# Side-chain swaps in a minibinder against ribonuclease H

The target is ribonuclease H from Parvibaculum lavamentivorans.

Target sequence: MSGEDIVEIYTDGACSGNPGPGGWGVLMIYKDREKELCGGEQATTNNRMELMAAIQALEALKRDAHVRIHTDSNYVKDGITKWIHGWKKNGWKNAAKQPVKNAELWRRLEAAISTHQVSWHWVKGHSDHPENDRADALARQGMAPYLPSK

Starting binder sequence: QYMTFEEYKKHPKAYAVFEKFFDGYMKEQGIKLTLKEAVKNPKKLPLIYNILEMYQASPYYNP

This is the structural model for those sequences.
Amino acid sequence: MSGEDIVEIYTDGACSGNPGPGGWGVLMIYKDREKELCGGEQATTNNRMELMAAIQALEALKRDAHVRIHTDSNYVKDGITKWIHGWKKNGWKNAAKQPVKNAELWRRLEAAISTHQVSWHWVKGHSDHPENDRADALARQGMAPYLPSK
Amino acid sequence: QYMTFEEYKKHPKAYAVFEKFFDGYMKEQGIKLTLKEAVKNPKKLPLIYNILEMYQASPYYNP
């Protein structure tokens, strides 16, 4: 794959409360084309929505692709770069021999990653980048139906 | 299945392990904040909840 075949993916999660209404947002850019995705849940967490955003982005790809995922989620970063290797070896258990929190989503993410060429761009929070702002807005859009009536 | 932060307050040994994780994570991120300080500020509750969830998902979780 050449650099021109890279799908740039921007993700974000949002949540009002913990647990509480939350949303996830995805902006995908390929050459001159863009695709926006969002969704939400009634009782979730910010970390769960960050994870869901990455999953939804990768699962929306119709064929194997070279992608770069931009996220400011330390939860996703630590899981992918540090924890997932041990989880796969030990049957997805934590030190207390309980299922790791969000194990089904982590497995879903790992499966989605395995079908593509994924590189990660770990964004330090509050970057001044328009695409990250759009992903944040999409996450809030996805959350809106689950907020209390105004 | 997993204790909330409010339930942790009732379990001093488990709380101390989480506190070590929280303080270590803040230091790793270059943030000058301890759990003892964070609990005094209601605006830090979302941060505490997020770090607790990270701890509970991590290999270091020990209830």

None of these binders has been made or tested, so every structure and binding effect described here is a prediction.

Variant 1. E28K is likely to be about neutral for predicted binding, relative to the starting sequence, our first working design. On the binder's second helix, E28 forms a salt bridge with target K82, whereas lysine finds no lasting partner. Giving up the bridge costs little, which suggests that it contributes little. The swap is not kept.

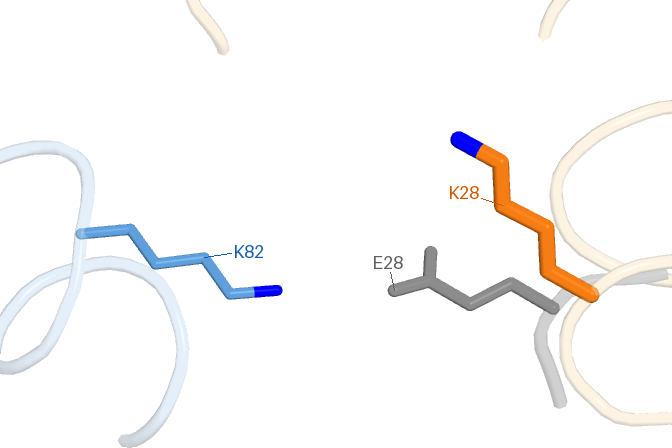
E28K beside target K82, with the old side chain in gray, the new one in orange and the target in blue. These views use one predicted model apiece and draw its polar contacts as dashes; the text goes by what most predictions agree on, which may be fewer bonds.

Variant 2. When it comes to Q1W, Q29V and N50Y, predicted binding stays roughly where it was. The new N-terminal tryptophan rests against target P19 and T45, while V29 only grazes the target and binder position 50 loses its backbone hydrogen bond to target N47. Gains and losses may cancel, and the working design stands.

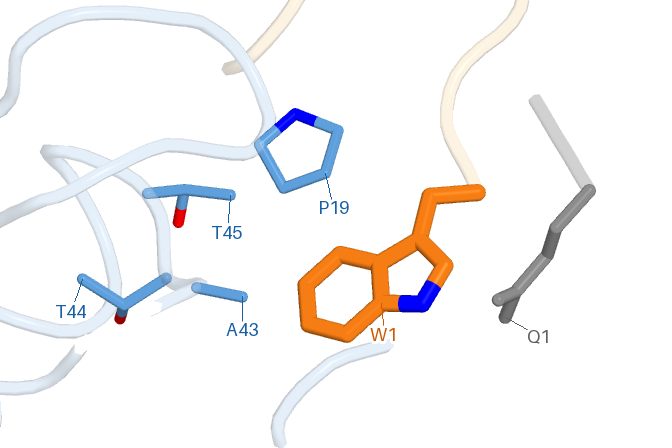
Q1W near target P19 and T45, with the old binder overlaid on the new pose.

Variant 3. Under Q29L and M54W, modelled binding is worse, and both are discarded. M54, on the binder's fourth helix, nestles against target N74, Y75 and W83, while Q29 only brushes N74. A rigid tryptophan may not fit where flexible methionine does, but the variant has no reliable pose to confirm this.

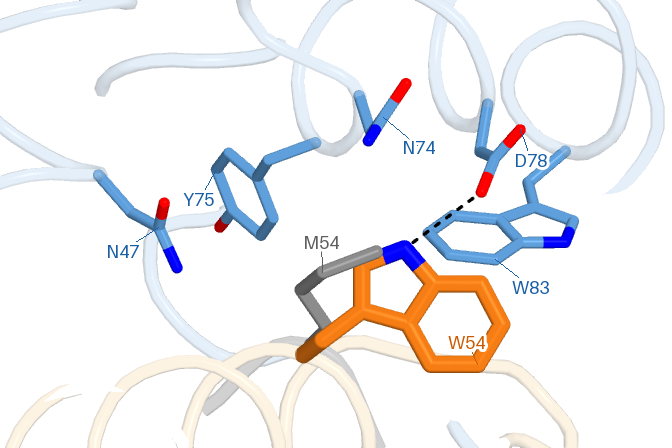
M54W among target N47, N74, Y75, D78 and W83.

Variant 4. Carrying E53Q, M54Q and Y61E, the binder is predicted to be impaired. In the working design, E53 hydrogen-bonds to target T45, N47 and N102, and Y61 lies against target N94. The new contacts are uncertain. Removing the charge at 53 or putting a polar amide at 54, beside the target's aromatic rings, could each be costly.

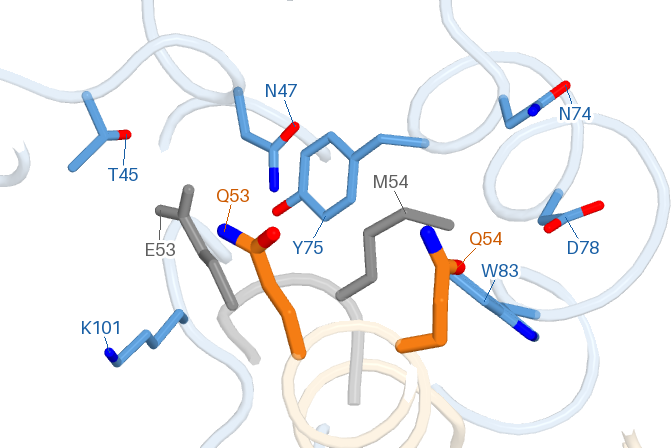
E53Q and M54Q with target T45, N47, Y75 and W83 among their neighbours.

Variant 5. Introduce F21W and Y61F and you get no clear shift in computed binding. Binder F21 has no persistent target contact, and phenylalanine at 61 preserves the ring that meets target N94. Such conservative swaps may be tolerated, though the variant's placement is doubtful. Neither is kept.

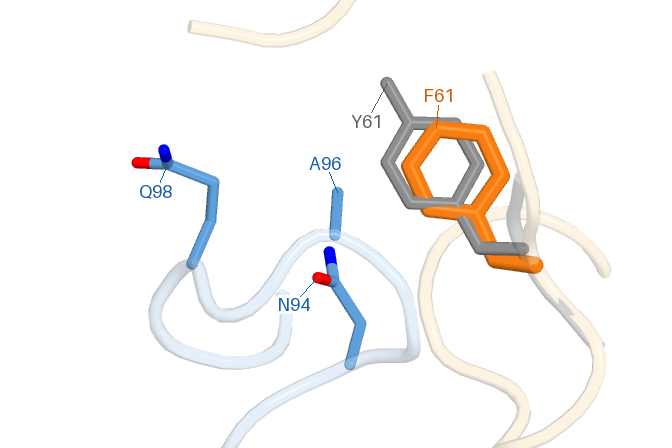
Y61F near target N94, A96 and Q98.

Variant 6. Q1L and P59I render the binder less potent in the prediction. Binder Q1 has no stable partner here, but P59, in the C-terminal loop, sits against target W83. Proline both restrains a backbone and fits well against aromatic rings, so its loss is the likelier cause, although the new pose is unresolved.

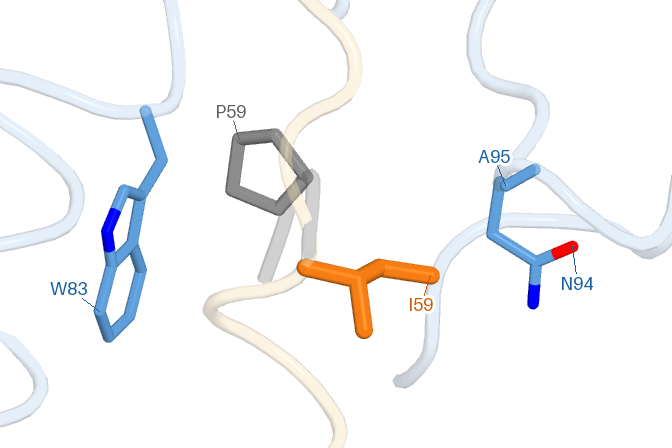
P59I beside target W83, N94 and A95.

Variant 7. Y25N, N50Y and E53Y together are likely detrimental to predicted binding. They replace binder Y25, which hydrogen-bonds to target N74, and the carboxylate that engages target T45 and N47. No dependable pose emerges. Because N50Y is tolerated in variant 2, suspicion falls mainly on the other swaps.

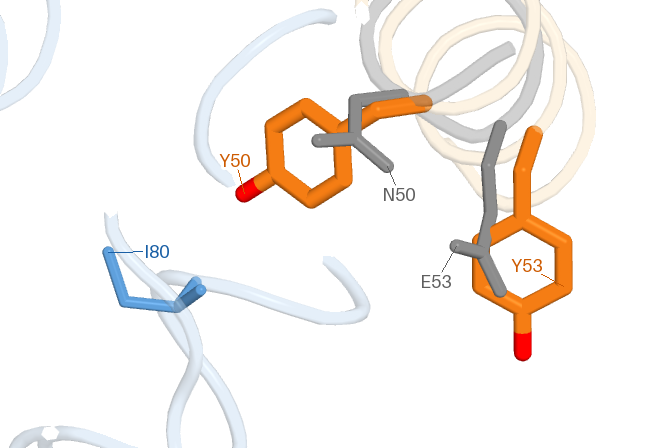
E53Y and N50Y with target I80, the old binder overlaid on the new pose.

Variant 8. With M54K and A57E, expected binding gets worse. Both original binder residues lie against target Y75, and both replacements are charged. The cost of burying charge on this aromatic surface is a plausible explanation, though the new side chains cannot be placed with confidence.

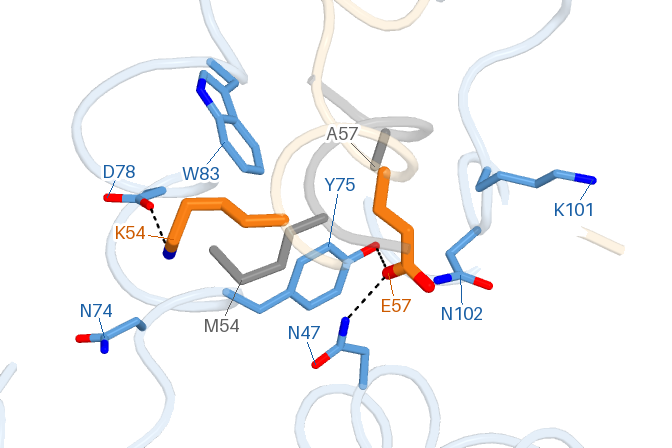
A57E and M54K amid target residues including Y75, D78, W83 and K101.

Variant 9. Under N50S and P59I, predicted binding is worse, with no trustworthy pose. Binder N50 reaches target N47 through a backbone hydrogen bond, which serine could in principle retain. The swap shared with variant 6 is P59I, pointing again to the proline against target W83.

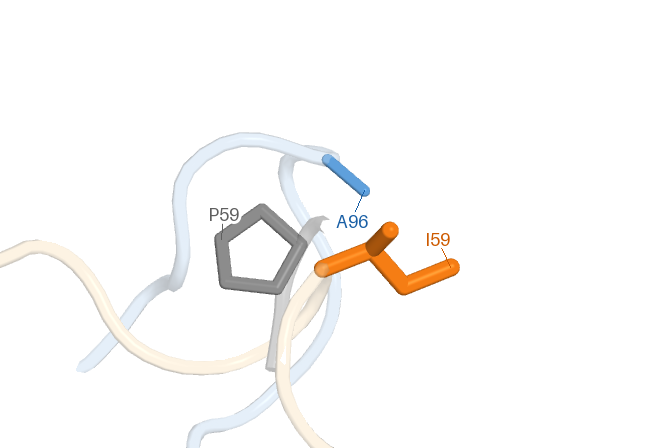
P59I near target A96, with the old binder superposed on the new pose.

Variant 10. Carrying Y60W, the binder is essentially unchanged in modelled binding. Its Y60 only skims target W83 and A95, so there may be little to lose by exchanging aromatic rings. The tryptophan's own contacts are uncertain, and the swap is not adopted.

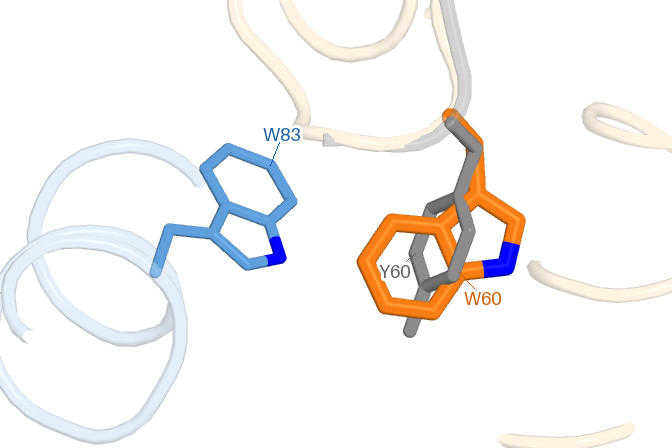
Y60W beside target W83.

Variant 11. Introduce Y2S and P59I and you get a decline in predicted binding. Binder Y2 hydrogen-bonds to target N94 and the backbone of P99 and K101, and leans on K101. Serine keeps a hydroxyl but lacks the ring and reach. With an unsettled pose and P59I also present, its own cost is unknown.

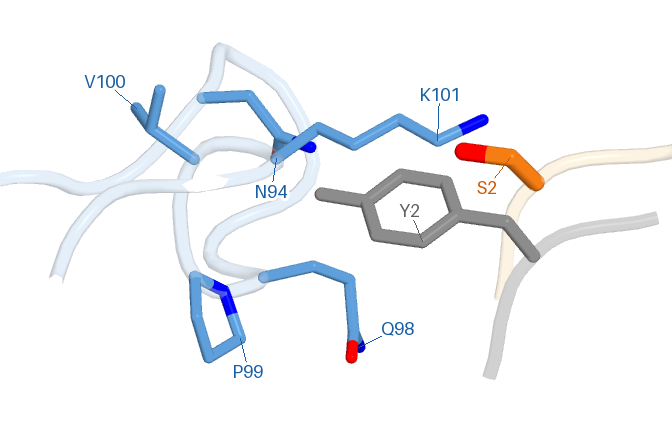
Y2S near target N94, Q98, P99, V100 and K101.

Variant 12. N50D renders the binder slightly more potent in the prediction. The aspartate only brushes target N18, and the backbone hydrogen bond to target N47 drops out, so local contacts do not explain the gain. It may arise elsewhere: binder E53 gains a salt bridge to target K101, binder A57 meets K101 too, and binder P59 reaches target W87, although the binder's Y2 and Q56 give up hydrogen bonds. N50D joins the working design.

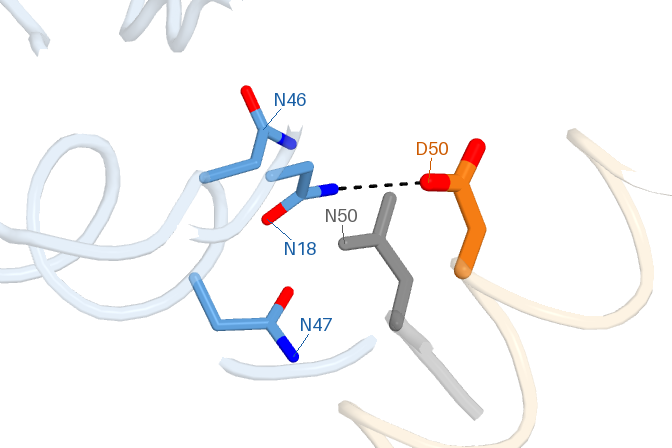
N50D beside target N18, N46 and N47.

Variant 13. Q56E and S58E are likely beneficial for predicted binding, relative to the updated working design. Where Q56 grazes target K101, E56 forms a salt bridge, adding a backbone hydrogen bond to target N94. Where S58 rests on target W83, E58 hydrogen-bonds to it and pairs backbone to backbone with target A95. Carboxylates suit both lysine's charge and tryptophan's ring NH, so either swap could be responsible. The pose also shifts, adding bonds from the binder's N-terminus to target Q98 and P99 and breaking binder E28's bridge to target K82. Both swaps are carried forward.

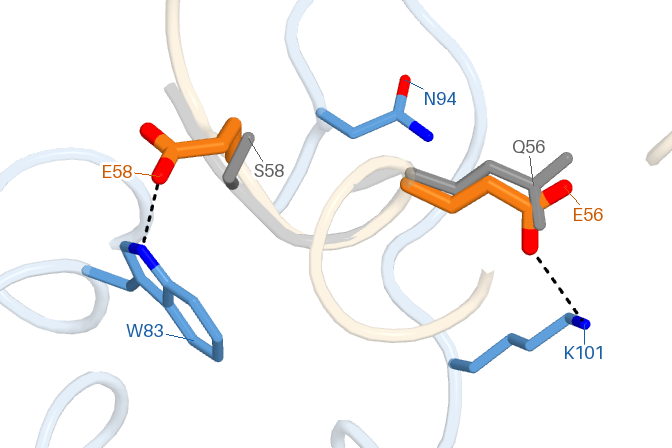
S58E and Q56E with target W83, N94 and K101, the old binder overlaid on the new pose.

Variant 14. As for A16K, V17I and Q29E, computed binding stays about where it was. Binder positions 16 and 17 make no sustained target contact before or after, and glutamate at 29 simply inherits glutamine's hydrogen bond to target N74. Binder Y49 slips off target N18, with no evident net cost. The working design stands.

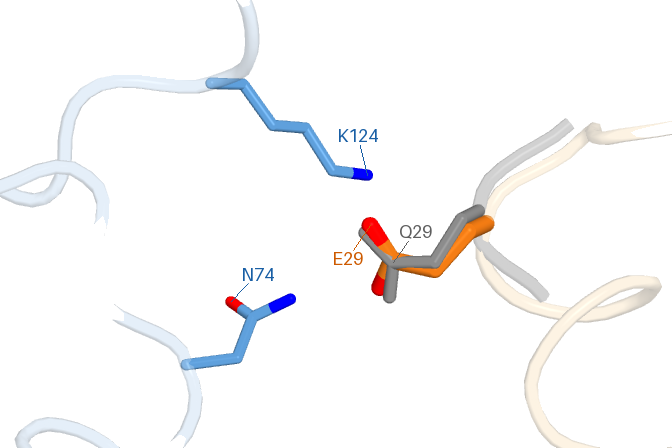
Q29E near target N74 and K124.

Variant 15. Under D50L, A57I and Y60I, predicted binding is far worse, and no credible pose forms. In the current working design, D50 hydrogen-bonds to target N18, A57 fits against target W83, and Y60 lightly touches target A95. Leucine's side chain cannot hydrogen-bond, and branched isoleucine may crowd the alanine's space, but these effects cannot be separated.

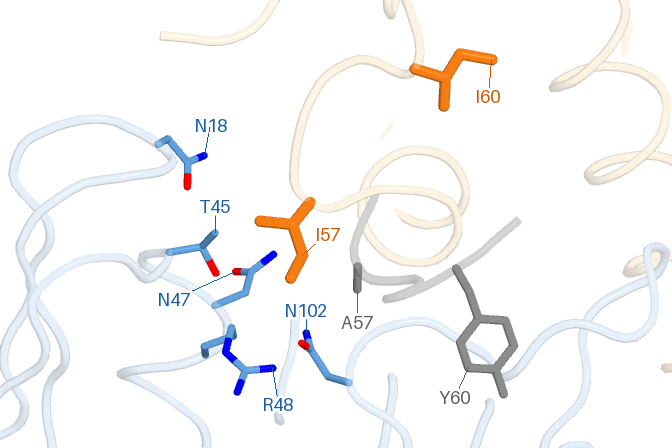
A57I and Y60I with target N18, T45, N47, R48 and N102, the old binder overlaid on the new pose.

Variant 16. Carrying Y2T, D50L and E53S, the binder is severely impaired in modelled binding. It gives up the tyrosine that holds the target loop from N94 to K101, along with the carboxylates facing target N18, T45 and N47. The new arrangement is uncertain, but weakening both patches together could explain so large a fall.

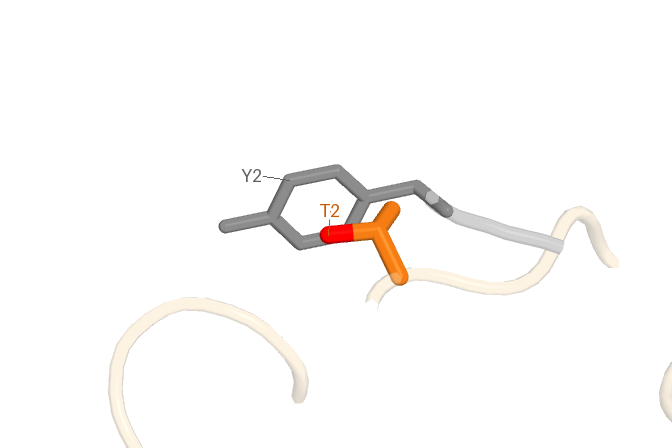
Y2T with the old binder overlaid on the new pose and no target residue near enough to draw.

Variant 17. Introduce A16K, Q29E and Y61G and you get an improvement in predicted binding. Binder E29 keeps the hydrogen bond to target N74 and adds a salt bridge to target K124. Binder K16 has no steady partner, and G61, like the tyrosine before it, only skims target A95. The bridge is a tempting explanation, yet variant 14 also contains A16K and Q29E, with neither bridge nor gain. Adding a flexible glycine or retaining V17 may make the difference. All three swaps enter the working design.

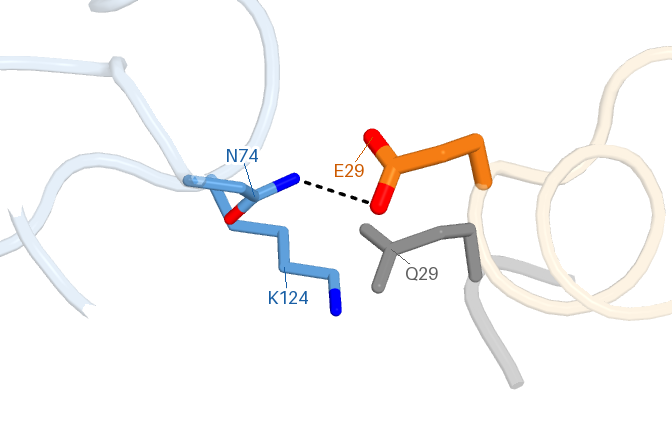
Q29E alongside target N74 and K124.

Variant 18. Q1H and P59Q render the binder far less potent in the prediction. Histidine preserves the backbone hydrogen bond to target Q98, but glutamine loses proline's seat on target W83, G86 and W87. Binder M54 also leaves W83, and binder E53 trades target T45 for Y75. Losing the proline probably unsettles the neighbouring helix as well.

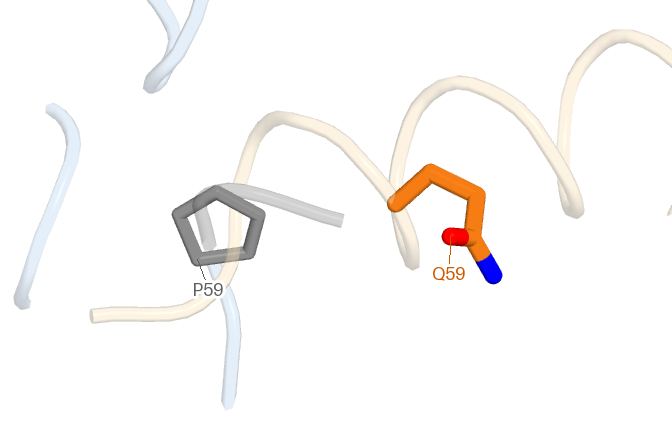
P59Q with the old binder superposed on the new pose and no target residue within drawing range.

Variant 19. E53S, E56Y and G61A are likely to be highly detrimental to predicted binding. Serine is probably too short to reproduce binder E53's bonds to target N18, T45 and N47, and tyrosine cannot replace binder E56's salt bridge to target K101. Alanine may also restrict the binder's tail. Without a reliable pose, the blame cannot be divided, and none is kept.

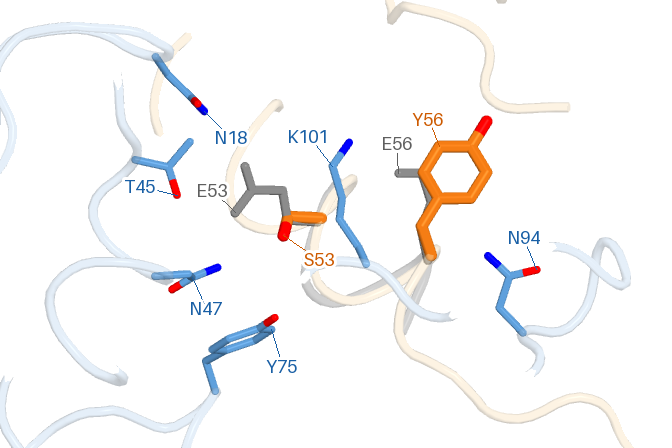
E53S and E56Y among target N18, T45, N47, Y75, N94 and K101.

The best design overall is variant 17, carrying A16K, Q29E, N50D, Q56E, S58E and Y61G. It is predicted to bind far better than the start, with moderate confidence in the modelled interface.

Final binder sequence: QYMTFEEYKKHPKAYKVFEKFFDGYMKEEGIKLTLKEAVKNPKKLPLIYDILEMYEAEPYGNP

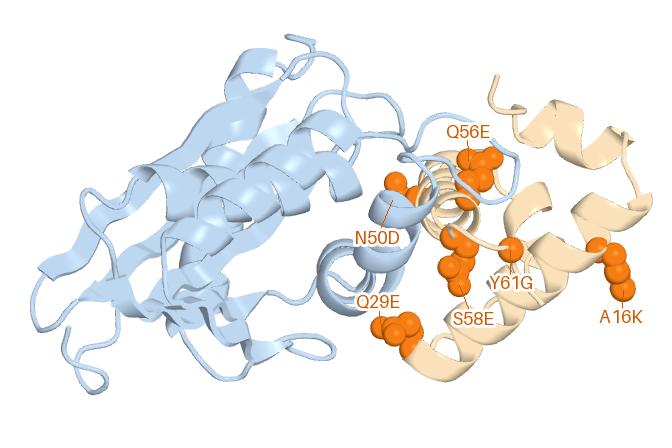
The final complex, with the target in pale blue, the binder in pale orange and side chains that differ from the start as orange spheres.

Against this target, the predictions favor acidic side chains facing hydrogen-bond donors and lysines. Binder D50 and E53 serve the polar patch formed by target N18, T45 and N47, while binder E56 and E29 pair with target K101 and K124, respectively. Binder tyrosines add reach, with Y2 holding the target's N94 to K101 loop and Y25 bonding to target N74.

On the aromatic surface of target Y75, W83 and W87, the predictions favor closely fitting nonpolar binder residues: flexible methionine at 54, small alanine at 57 and proline at 59, with E58 alongside. They argue against bulk or charge at 54 and 57, a polar residue at 54, leucine at 50, and replacing Y2, E53 or P59, though all these warnings come from combined swaps. Binder positions 16, 28 and 61 appear more forgiving.